Side-chain replacements in a nanobody modelled against a farnesol dehydrogenase-like protein

The surface covered by the nanobody, on a farnesol dehydrogenase-like protein from Endopterygota, was made up largely of loops, with a short strand and parts of helices. All structures and effects described here were computed, and none was measured.

Target: MVLSMSRFAGKVAVVTGASSGIGAAIVEKLVENGLIVAGVARRSEIIEECAKKYAGKKGKLHAVKADMSKEEDVIRAFKWIESNLGPIHVLVNNAGYATMGGLTDGKTEEWRKTLDLNIISLCVATREAVRLMRANKVNGHIIHINSIFGHQVTTHTWNIYPASKYAVTALTETLRQELNALGCKIKITSVSPGLVATEMTTKNKNAPPDTKAFLAKLPILQPEDIADGICYALSTPEHVQVHELTIQPL

Starting binder: EVQLVESGGGLVQPGGSLRLSCAASGFTSITSLESWVRQAPGKGLEWVSYILGIDGRKNYADSVKGRFTISRDNSKNTLYLQMNSLRAEDTASYYCARLLLSFGSYSVWGQGTLVTVSS

The predicted pose of the binder on its target:
């Protein structure tokens, strides 16, 4: 078998949106595989607490405070990571935002926030990662956490969110072609989850007892299922590039 | 205020049929999954059926496949569960639930409606 995480063991990975859900599961899996993980989030306290549970483990987790919607924060975070943790080998663009409302009555500020985080900040982080990888002659790997909504629109209730994820689909292929033209061996993969069970609160008083424990057993995707998919893409031999990995519940 | 209200429960003989309804009101946000969940006396919660909001795929617990049908009327914002060939073991409180599985995920539940299958 030619699948192995060994080329990334001890290497630096950056994970955005790392404090919960899919991001937290990705962090855990990368730490278990011996990577030095920079978990980037606006509120770093949650990540700092999570980092304590990895004390003595093969890999490590470092909390990095940054607002991904602010270019200056992203640039500063990537500079800090390289200077203090070493050359970046993996970038996982997981930070994302979805807004409420419809396209006919939505608030422009919420639309801007969605596009800024899902599109612009992803581009900024990717630009900084590629620049650093090239400067350090790293044959790295960039992962975009996309969505099945980057490939289809099935209901109007998701408003601008599918547009933002279609953009990620296009950006993935655009970057791949640019890297090829530059002669770079940096891989780019789009990972497109369907419905994933994440942390959940109950909004009304009608919920029966044990709802929290029951919801944790939802017969849909779990965050760990996505993290395993990312580890598969990262573990491929250098000559193999997974372009797209769509993962849906049965 | 978001609300789910079930109706259609009651007493039915084995082999009979019932149709449960779940009317939703006050929802203005994304719904990722709509479901029926039941709890038999003295037992834990059990998924009965669900519809994925993203593509409309339907799933059923093995114990109800072929007998129960989940459906949705978008114009009435109402979820249905058609229960045929009812058995004593289908006796339970039936809840509808909506799961909004996006950033800031949460669930909303109905009050439950009792279904009793007895001779």
């Amino acid at each position: 078998m030619v699948l192995s995480m060994s080329r990334f063991a001890g290497k630096v990975a950056v994970v955005t949106g790392a404090s919960s859900g899919i991001g937290a599961a990705i962090v855990e899996k990368l730490v278990e595989n011996g990577l030095i993980v920079a978990g980037v989030a606006r509120r770093s306290e949650i990540i700092e607490e999570c980092a304590k549970k990895y004390a003595g483990k093969k890999g490590k987790l470092h909390a990095v405070k940054a607002d991904m919607s602010k270019e200056e924060d992203v640039i500063r975070a990537f500079k800090w990571i390289e200077s203090n943790l070493g050359p970046i080998h993996v970038l996982v663009n997981n930070a994302g935002y979805a807004t409420m409302g419809g396209l006919t009555d939505g608030k422009t500020e919420e639309w801007r926030k969605t596009l800024d985080l899902n599109i612009i900040s992803l581009c900024v982080a990717t630009r900084e990662a590629v620049r650093l990888m090239r400067a350090n002659k790293v044959n790295g790997h960039i992962i975009h956490i996309n969505s099945i909504f980057g490939h289809q629109v099935t209901t109007h209730t998701w408003n601008i969110y599918p547009a933002s994820k279609y953009a990620v689909t296009a950006l993935t292929e655009t970057l791949r072609q640019e890297l090829n033209a530059l002669g770079c061996k940096i891989k780019i993969t789009s990972v497109s989850p369907g419905l994933v069970a994440t942390e959940m609160t109950t909004k009304n008083k009608n919920a029966p007892p044990d709802t929290k424990a029951f919801l944790a057993k939802l017969p849909i995707l779990q965050p760990e299922d996505i993290a395993d998919g990312i580890c598969y893409a990262l573990s491929t031999p250098e000559h193999v590039q997974v372009h797209e990995l769509t993962i849906q519940p049965l | 205020e978001v609300q789910l209200v079930e109706s259609g429960g009651g007493l039915v003989q084995p082999g009979g049929s019932l149709r449960l309804s779940c009317a939703a009101s006050g929802f203005t946000s994304i719904t990722s999954l709509e479901s029926w969940v039941r709890q038999a006396p003295g037992k834990g919660l059990e998924w009965v059926s669900y519809i994925l909001g993203i593509d409309g795929r339907k799933n059923y617990a093995d114990s109800v496949k072929g007998r129960f049908t989940i459906s949705r009327d978008n114009s009435k914002n109402t979820l249905y569960l058609q229960m045929n060939s009812l058995r004593a073991e289908d006796t339970a409180s039936y809840y509808c639930a909506r799961l909004l599985l996006s950033f800031g995920s949460y669930s909303v539940w109905g009050q439950g409606t009792l279904v009793t299958v007895s001779s």

Numbering is sequential along each chain rather than by an antibody scheme. At the start, binder CDR1 lay near target W158 and L195, CDR2 near F149 and P219, and CDR3 along the strand at M200 and T201, while the framework covered P208 and F214. Each trial was compared with the baseline, the best design up to that point. Replaced positions are always the binder's, and the residues they touched are the target's.

Trial 1 combined Y to R at position 50, G to A at 53 and L to F at 101. Y50 had hydrogen-bonded to the P219 backbone, G53 had grazed T155, and L101 had rested on L195 and M200. Per the model, the set probably left recognition intact. R50 bonded to the backbones of P219 and L250, A53 made no lasting contact, and F101 added V196, A197 and I220. Packing lost by binder L33 and W47 may have offset these gains. The baseline stood.

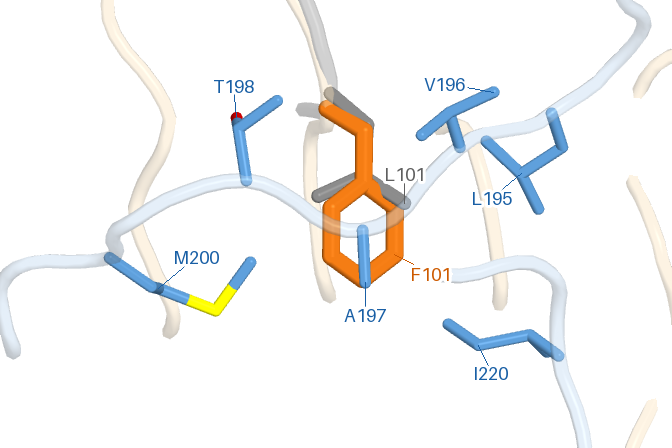
L to F at position 101 near target L195, V196 and M200, with the old side chain gray, the new one orange and target residues blue. Only one of the repeated predictions is pictured each time, with dashes for its possible hydrogen bonds; the text counts only contacts that most of the models share.

Trial 2 replaced F with M at position 103, where the ring had covered G96, Y97 and A98. The binder was expected to bind about as tightly. Methionine touched only Y97, suggesting that the ring was dispensable, but the replacement was not kept.

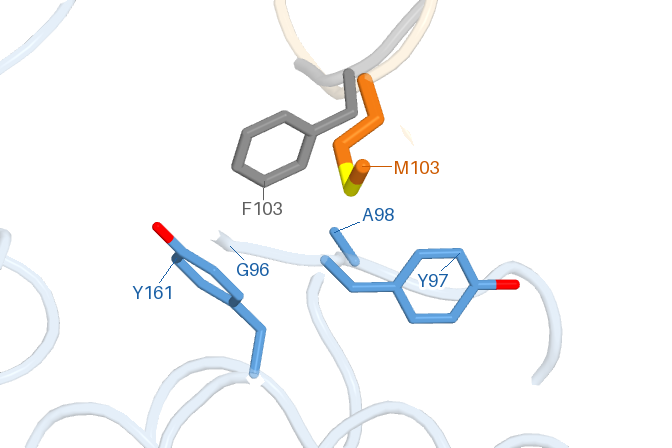
F to M at position 103 beside target G96, Y97 and A98.

Trial 3 made I to D at position 30, S to T at 32 and L to Y at 52. I30 had contacted T157 and W158, S32 had touched L195, and L52 had skimmed L195, I220 and P249. Predicted binding improved, and all three were kept. D30 met T155, T32 had no regular partner, and Y52 lay against P249. Binder T31 newly reached W158 and L195, so a resettled CDR1 may have contributed.

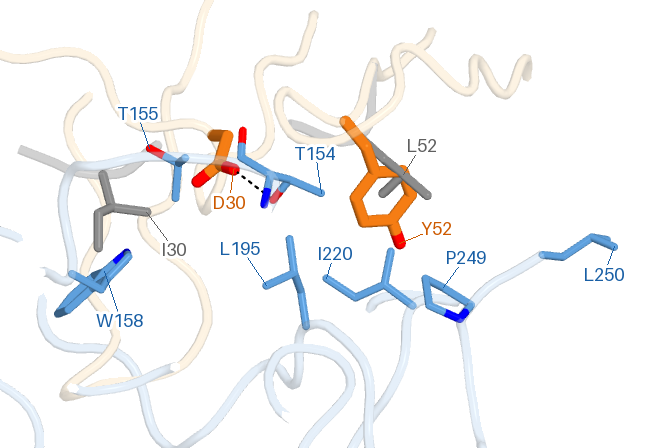
I to D at position 30 and L to Y at 52 near target T155, W158 and P249, with the old binder superposed on the new pose.

Trial 4 introduced Y to H at position 52, N to Y at 59 and S to T at 107. Y52 had touched P249, and N59 had bonded to the L250 backbone. S107 had touched M200, bonded to T202 and paired backbones with T201 and K203. Per the model, affinity probably fell sharply, and the set was discarded. No reliable pose emerged, leaving the cause unresolved.

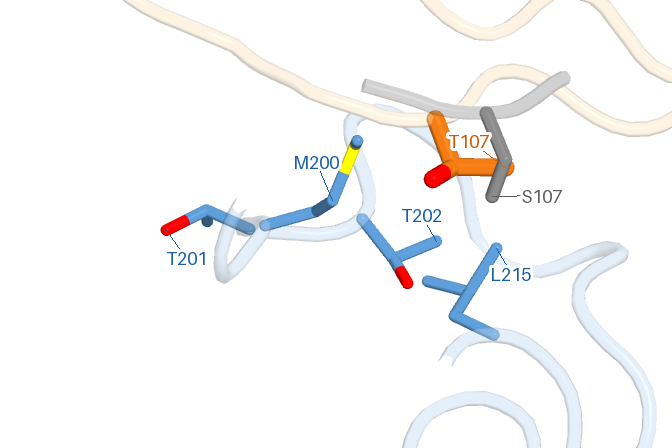
S to T at position 107 beside target M200, T201 and T202.

Trial 5 changed Y to Q at position 50, which had bonded to the P219 backbone and packed against I220. Put simply, the binder was predicted to stick more tightly, and this became the baseline. Glutamine kept the hydrogen bond and gave up the packing. A slimmer donor may have fitted more easily, although the contacts alone did not explain the gain.

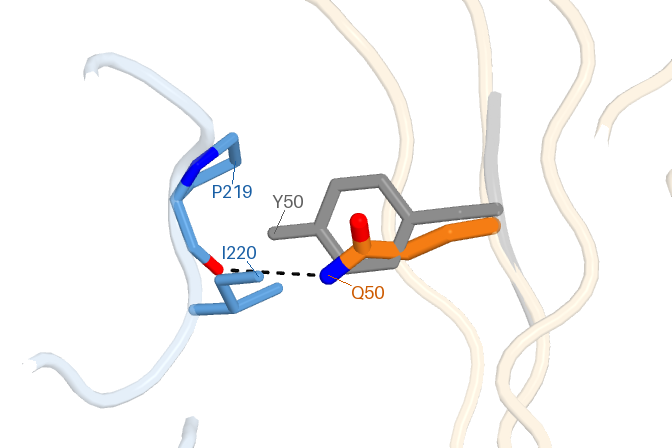
Y to Q at position 50 beside target P219 and I220.

Trial 6 combined S to R at position 29, N to H at 59 and S to F at 107. S29 had brushed M100, T157 and W158, N59 had bonded to L250, and S107 to T201, T202 and K203. Next to the baseline, the variant bound far worse in the model and was dropped. R29 touched T157, H59 kept its bond, and F107 traded the T202 bond for packing on M200, L215 and L218. The ring may have displaced CDR3, since binder S102 lost its backbone pairing with V196.

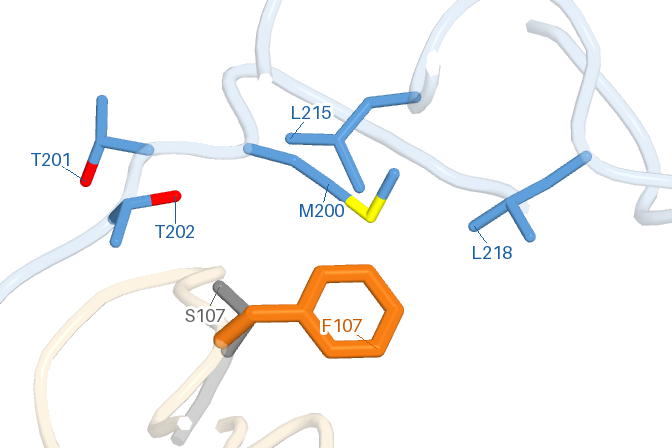
S to F at position 107 among target M200, L215 and L218.

Trial 7 made I to L at position 54, Y to N at 106 and S to E at 107. I54 had touched L195, Y106 had touched K203, and S107 had bonded to T201, T202 and K203. Per the model, recognition was probably unchanged, and the baseline remained. L54 added F149 and T154, N106 still met K203, and E107 retained those bonds while reaching L215. Preserving the existing contacts plausibly accounted for the tolerance.

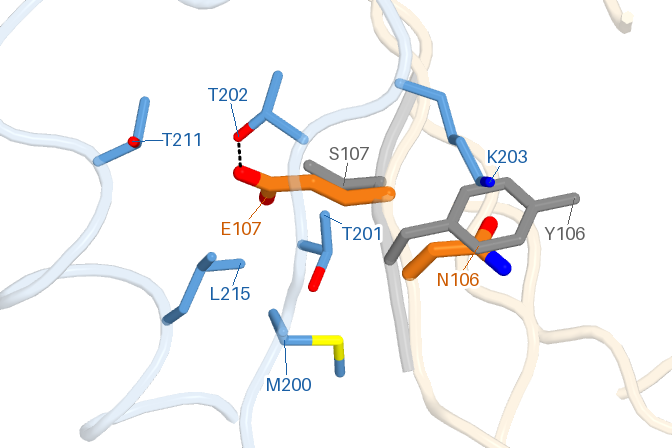
S to E at position 107 and Y to N at 106 near target T202, K203 and L215.

Trial 8 replaced S with K at position 105. The serine had hydrogen-bonded to the side chain and backbone of T198, packed against T198 and M200, and paired backbones with T201. With lysine, the binder was expected to bind much less tightly, so serine stayed. K105 retained only backbone bonds to T201. A long, charged side chain apparently could not substitute for a small hydroxyl group tucked against T198.

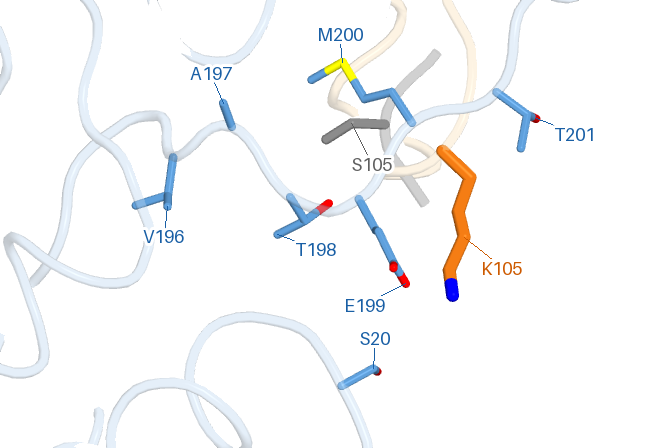
S to K at position 105 near target T198, M200 and T201.

Trial 9 introduced L to F at position 101, S to T at 105 and S to V at 107. L101 had touched L195 and A197, S105 had engaged T198, M200 and T201, and S107 had bonded to T201, T202 and K203. Computed binding improved, and the set was adopted. F101 added V196, T105 paired backbones with both T198 and T201, and V107 kept its backbone bonds while touching L215. Threonine and valine, being beta-branched, favor extended chains and may have steadied the strand pairing, though no replacement was isolated.

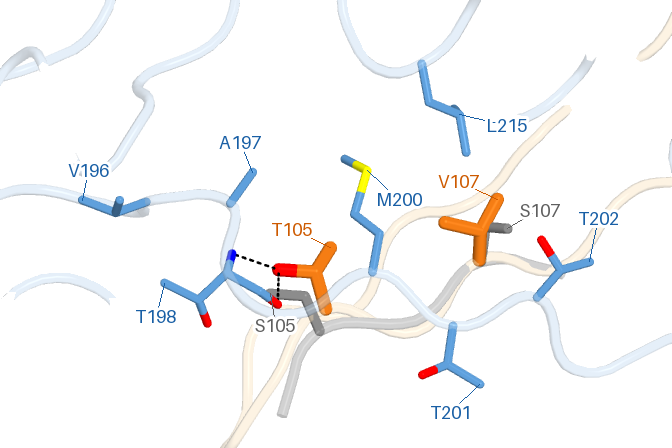
S to T at position 105 and S to V at 107 along target T198, T201 and T202.

Trial 10 combined F to M at position 101, F to V at 103 and V to W at 107. F101 had covered L195 through A197, F103 had touched A98 and T99, and V107 had contacted L215 beside the strand. Per the model, affinity probably dropped steeply, and nothing was retained. M101 shifted to W158, V103 lost steady contact, and W107 extended to L218. Lost packing or crowding at 107 could have been responsible.

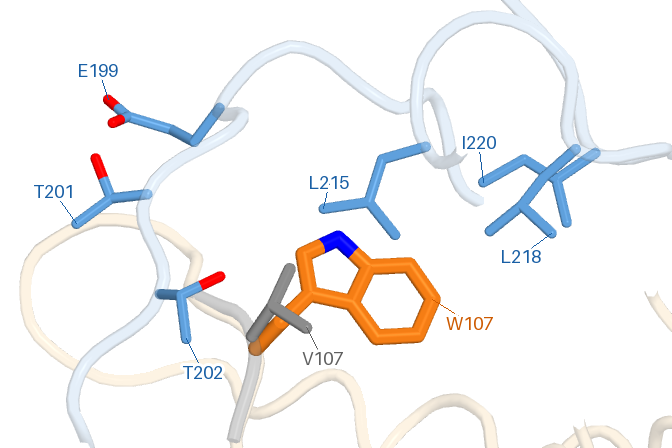
V to W at position 107 near target T201, L215 and L218.

Trial 11 made T to V at position 31, L to I at 100 and F to M at 103. T31 had touched F149, W158 and L195 and bonded to W158, L100 had lacked a stable partner, and F103 had touched A98 and T99. The binder was predicted to stick more tightly and became the baseline. V31 added T155, I100 remained unengaged, and M103 met Y97 and A98. Binder D30 gained hydrogen bonds to H156 and T157. Because methionine alone had been neutral earlier, a better-seated CDR1, with valine in nonpolar surroundings, seemed the likelier explanation.

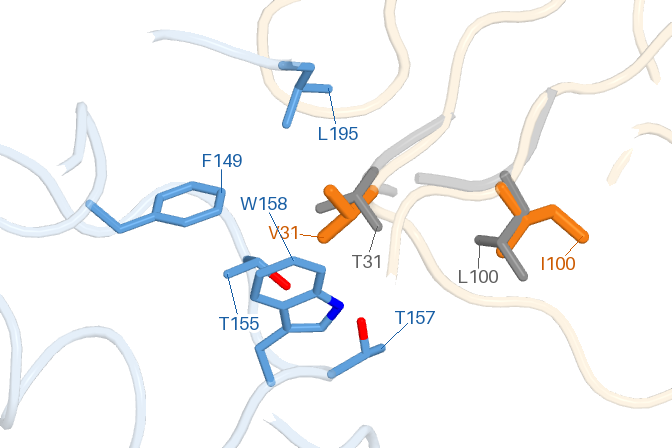
T to V at position 31 and L to I at 100, with target F149, W158 and L195.

Trial 12 introduced I to Y at position 54, F to R at 101 and Y to L at 106. I54 had touched F149, T154 and L195, F101 had covered L195 and V196, and Y106 had touched K203. Against the baseline, modelled binding was far worse, and the variant was set aside. Y54 moved to I148 and bonded to T154 and Q248, R101 touched W158 and bonded to V196, and L106 still met K203. The new polar contacts perhaps could not offset lost packing on L195 and the loss of binder D30's bonds to H156.

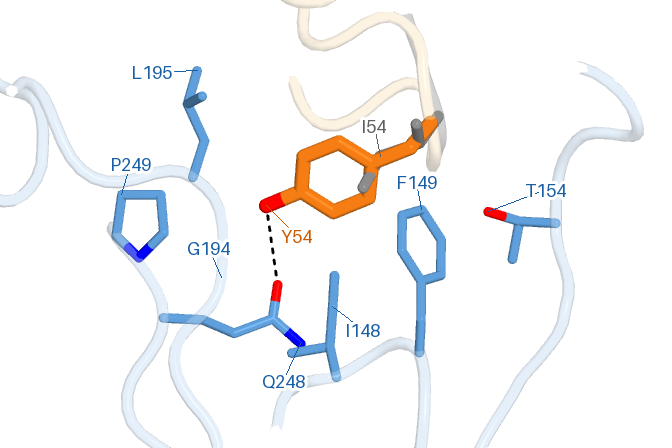
I to Y at position 54 near target I148, T154 and Q248.

Trial 13 combined I to F at position 54, S to W at 102 and M to I at 103. I54 had contacted F149, T154 and L195, S102 had grazed W158, and M103 had rested on Y97 and A98. Per the model, recognition was probably impaired, so the baseline was kept. F54 added I148, and W102 spread over A98, T99, M100 and W158, whereas I103 only brushed T198. Tryptophan may have displaced its neighbor from Y97 and A98.

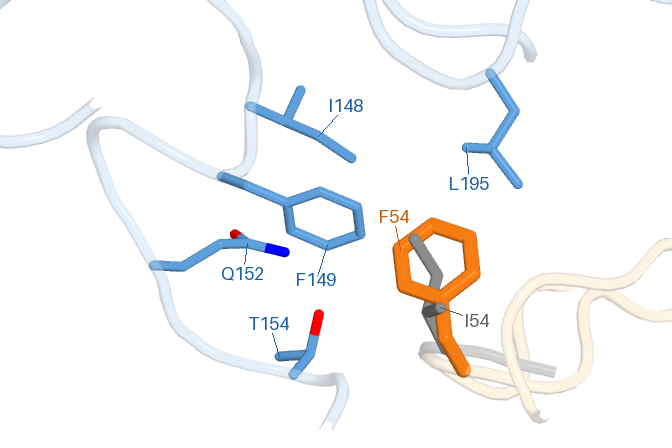
I to F at position 54 among target I148, F149 and L195.

Trial 14 made N to F at position 59, F to V at 101 and V to S at 107. N59 had skimmed L250, F101 had covered L195 and V196, and V107 had touched M200 while pairing with T201 and K203. The binder was expected to bind far less tightly, and the set was rejected. The model gave no dependable pose to interpret. Serine had been tolerated at 107 before, which cast more suspicion on the other replacements.

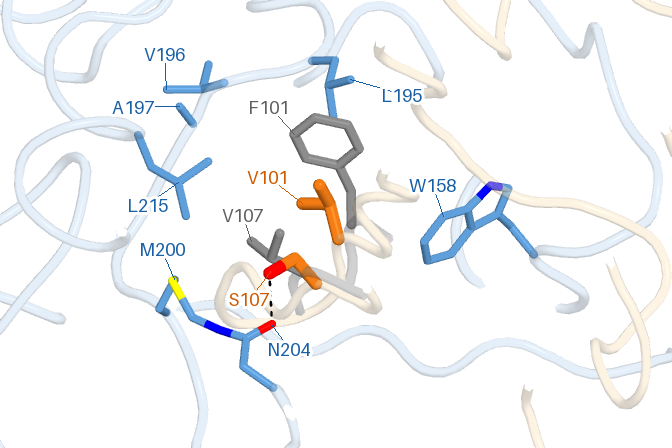
V to S at position 107 and F to V at 101 near target L195, V196 and M200.

The best design was that of trial 11, which carried the replacements from trials 3, 5, 9 and 11. It was predicted to bind far better than the starting nanobody, with a confidently modelled interface.

Final binder: EVQLVESGGGLVQPGGSLRLSCAASGFTSDVTLESWVRQAPGKGLEWVSQIYGIDGRKNYADSVKGRFTISRDNSKNTLYLQMNSLRAEDTASYYCARLIFSMGTYVVWGQGTLVTVSS

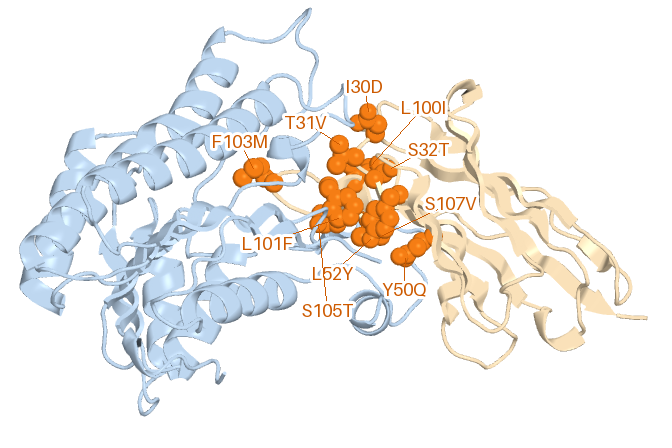
The final complex, with the target pale blue, the binder pale orange and side chains that differ from the start as orange spheres.

Overall, the predictions favored a CDR3 paired backbone to backbone with target T198, T201 and K203, with a small hydroxyl side chain at binder position 105 and a modest one such as valine at 107. They favored nonpolar binder residues around target L195 (V31, I54 and F101), binder D30 bonding to target T155 through T157, and glutamine over tyrosine at 50 facing the target's P219 backbone. Binder V37, L45, W47 and W109 covered target F214 but were never varied. The clearest thing to avoid was lysine at 105. Aromatic rings at 54 or 107, replacing N59 with a ring, and replacing F101 with M, R or V also accompanied weaker predicted binding, though only in combinations.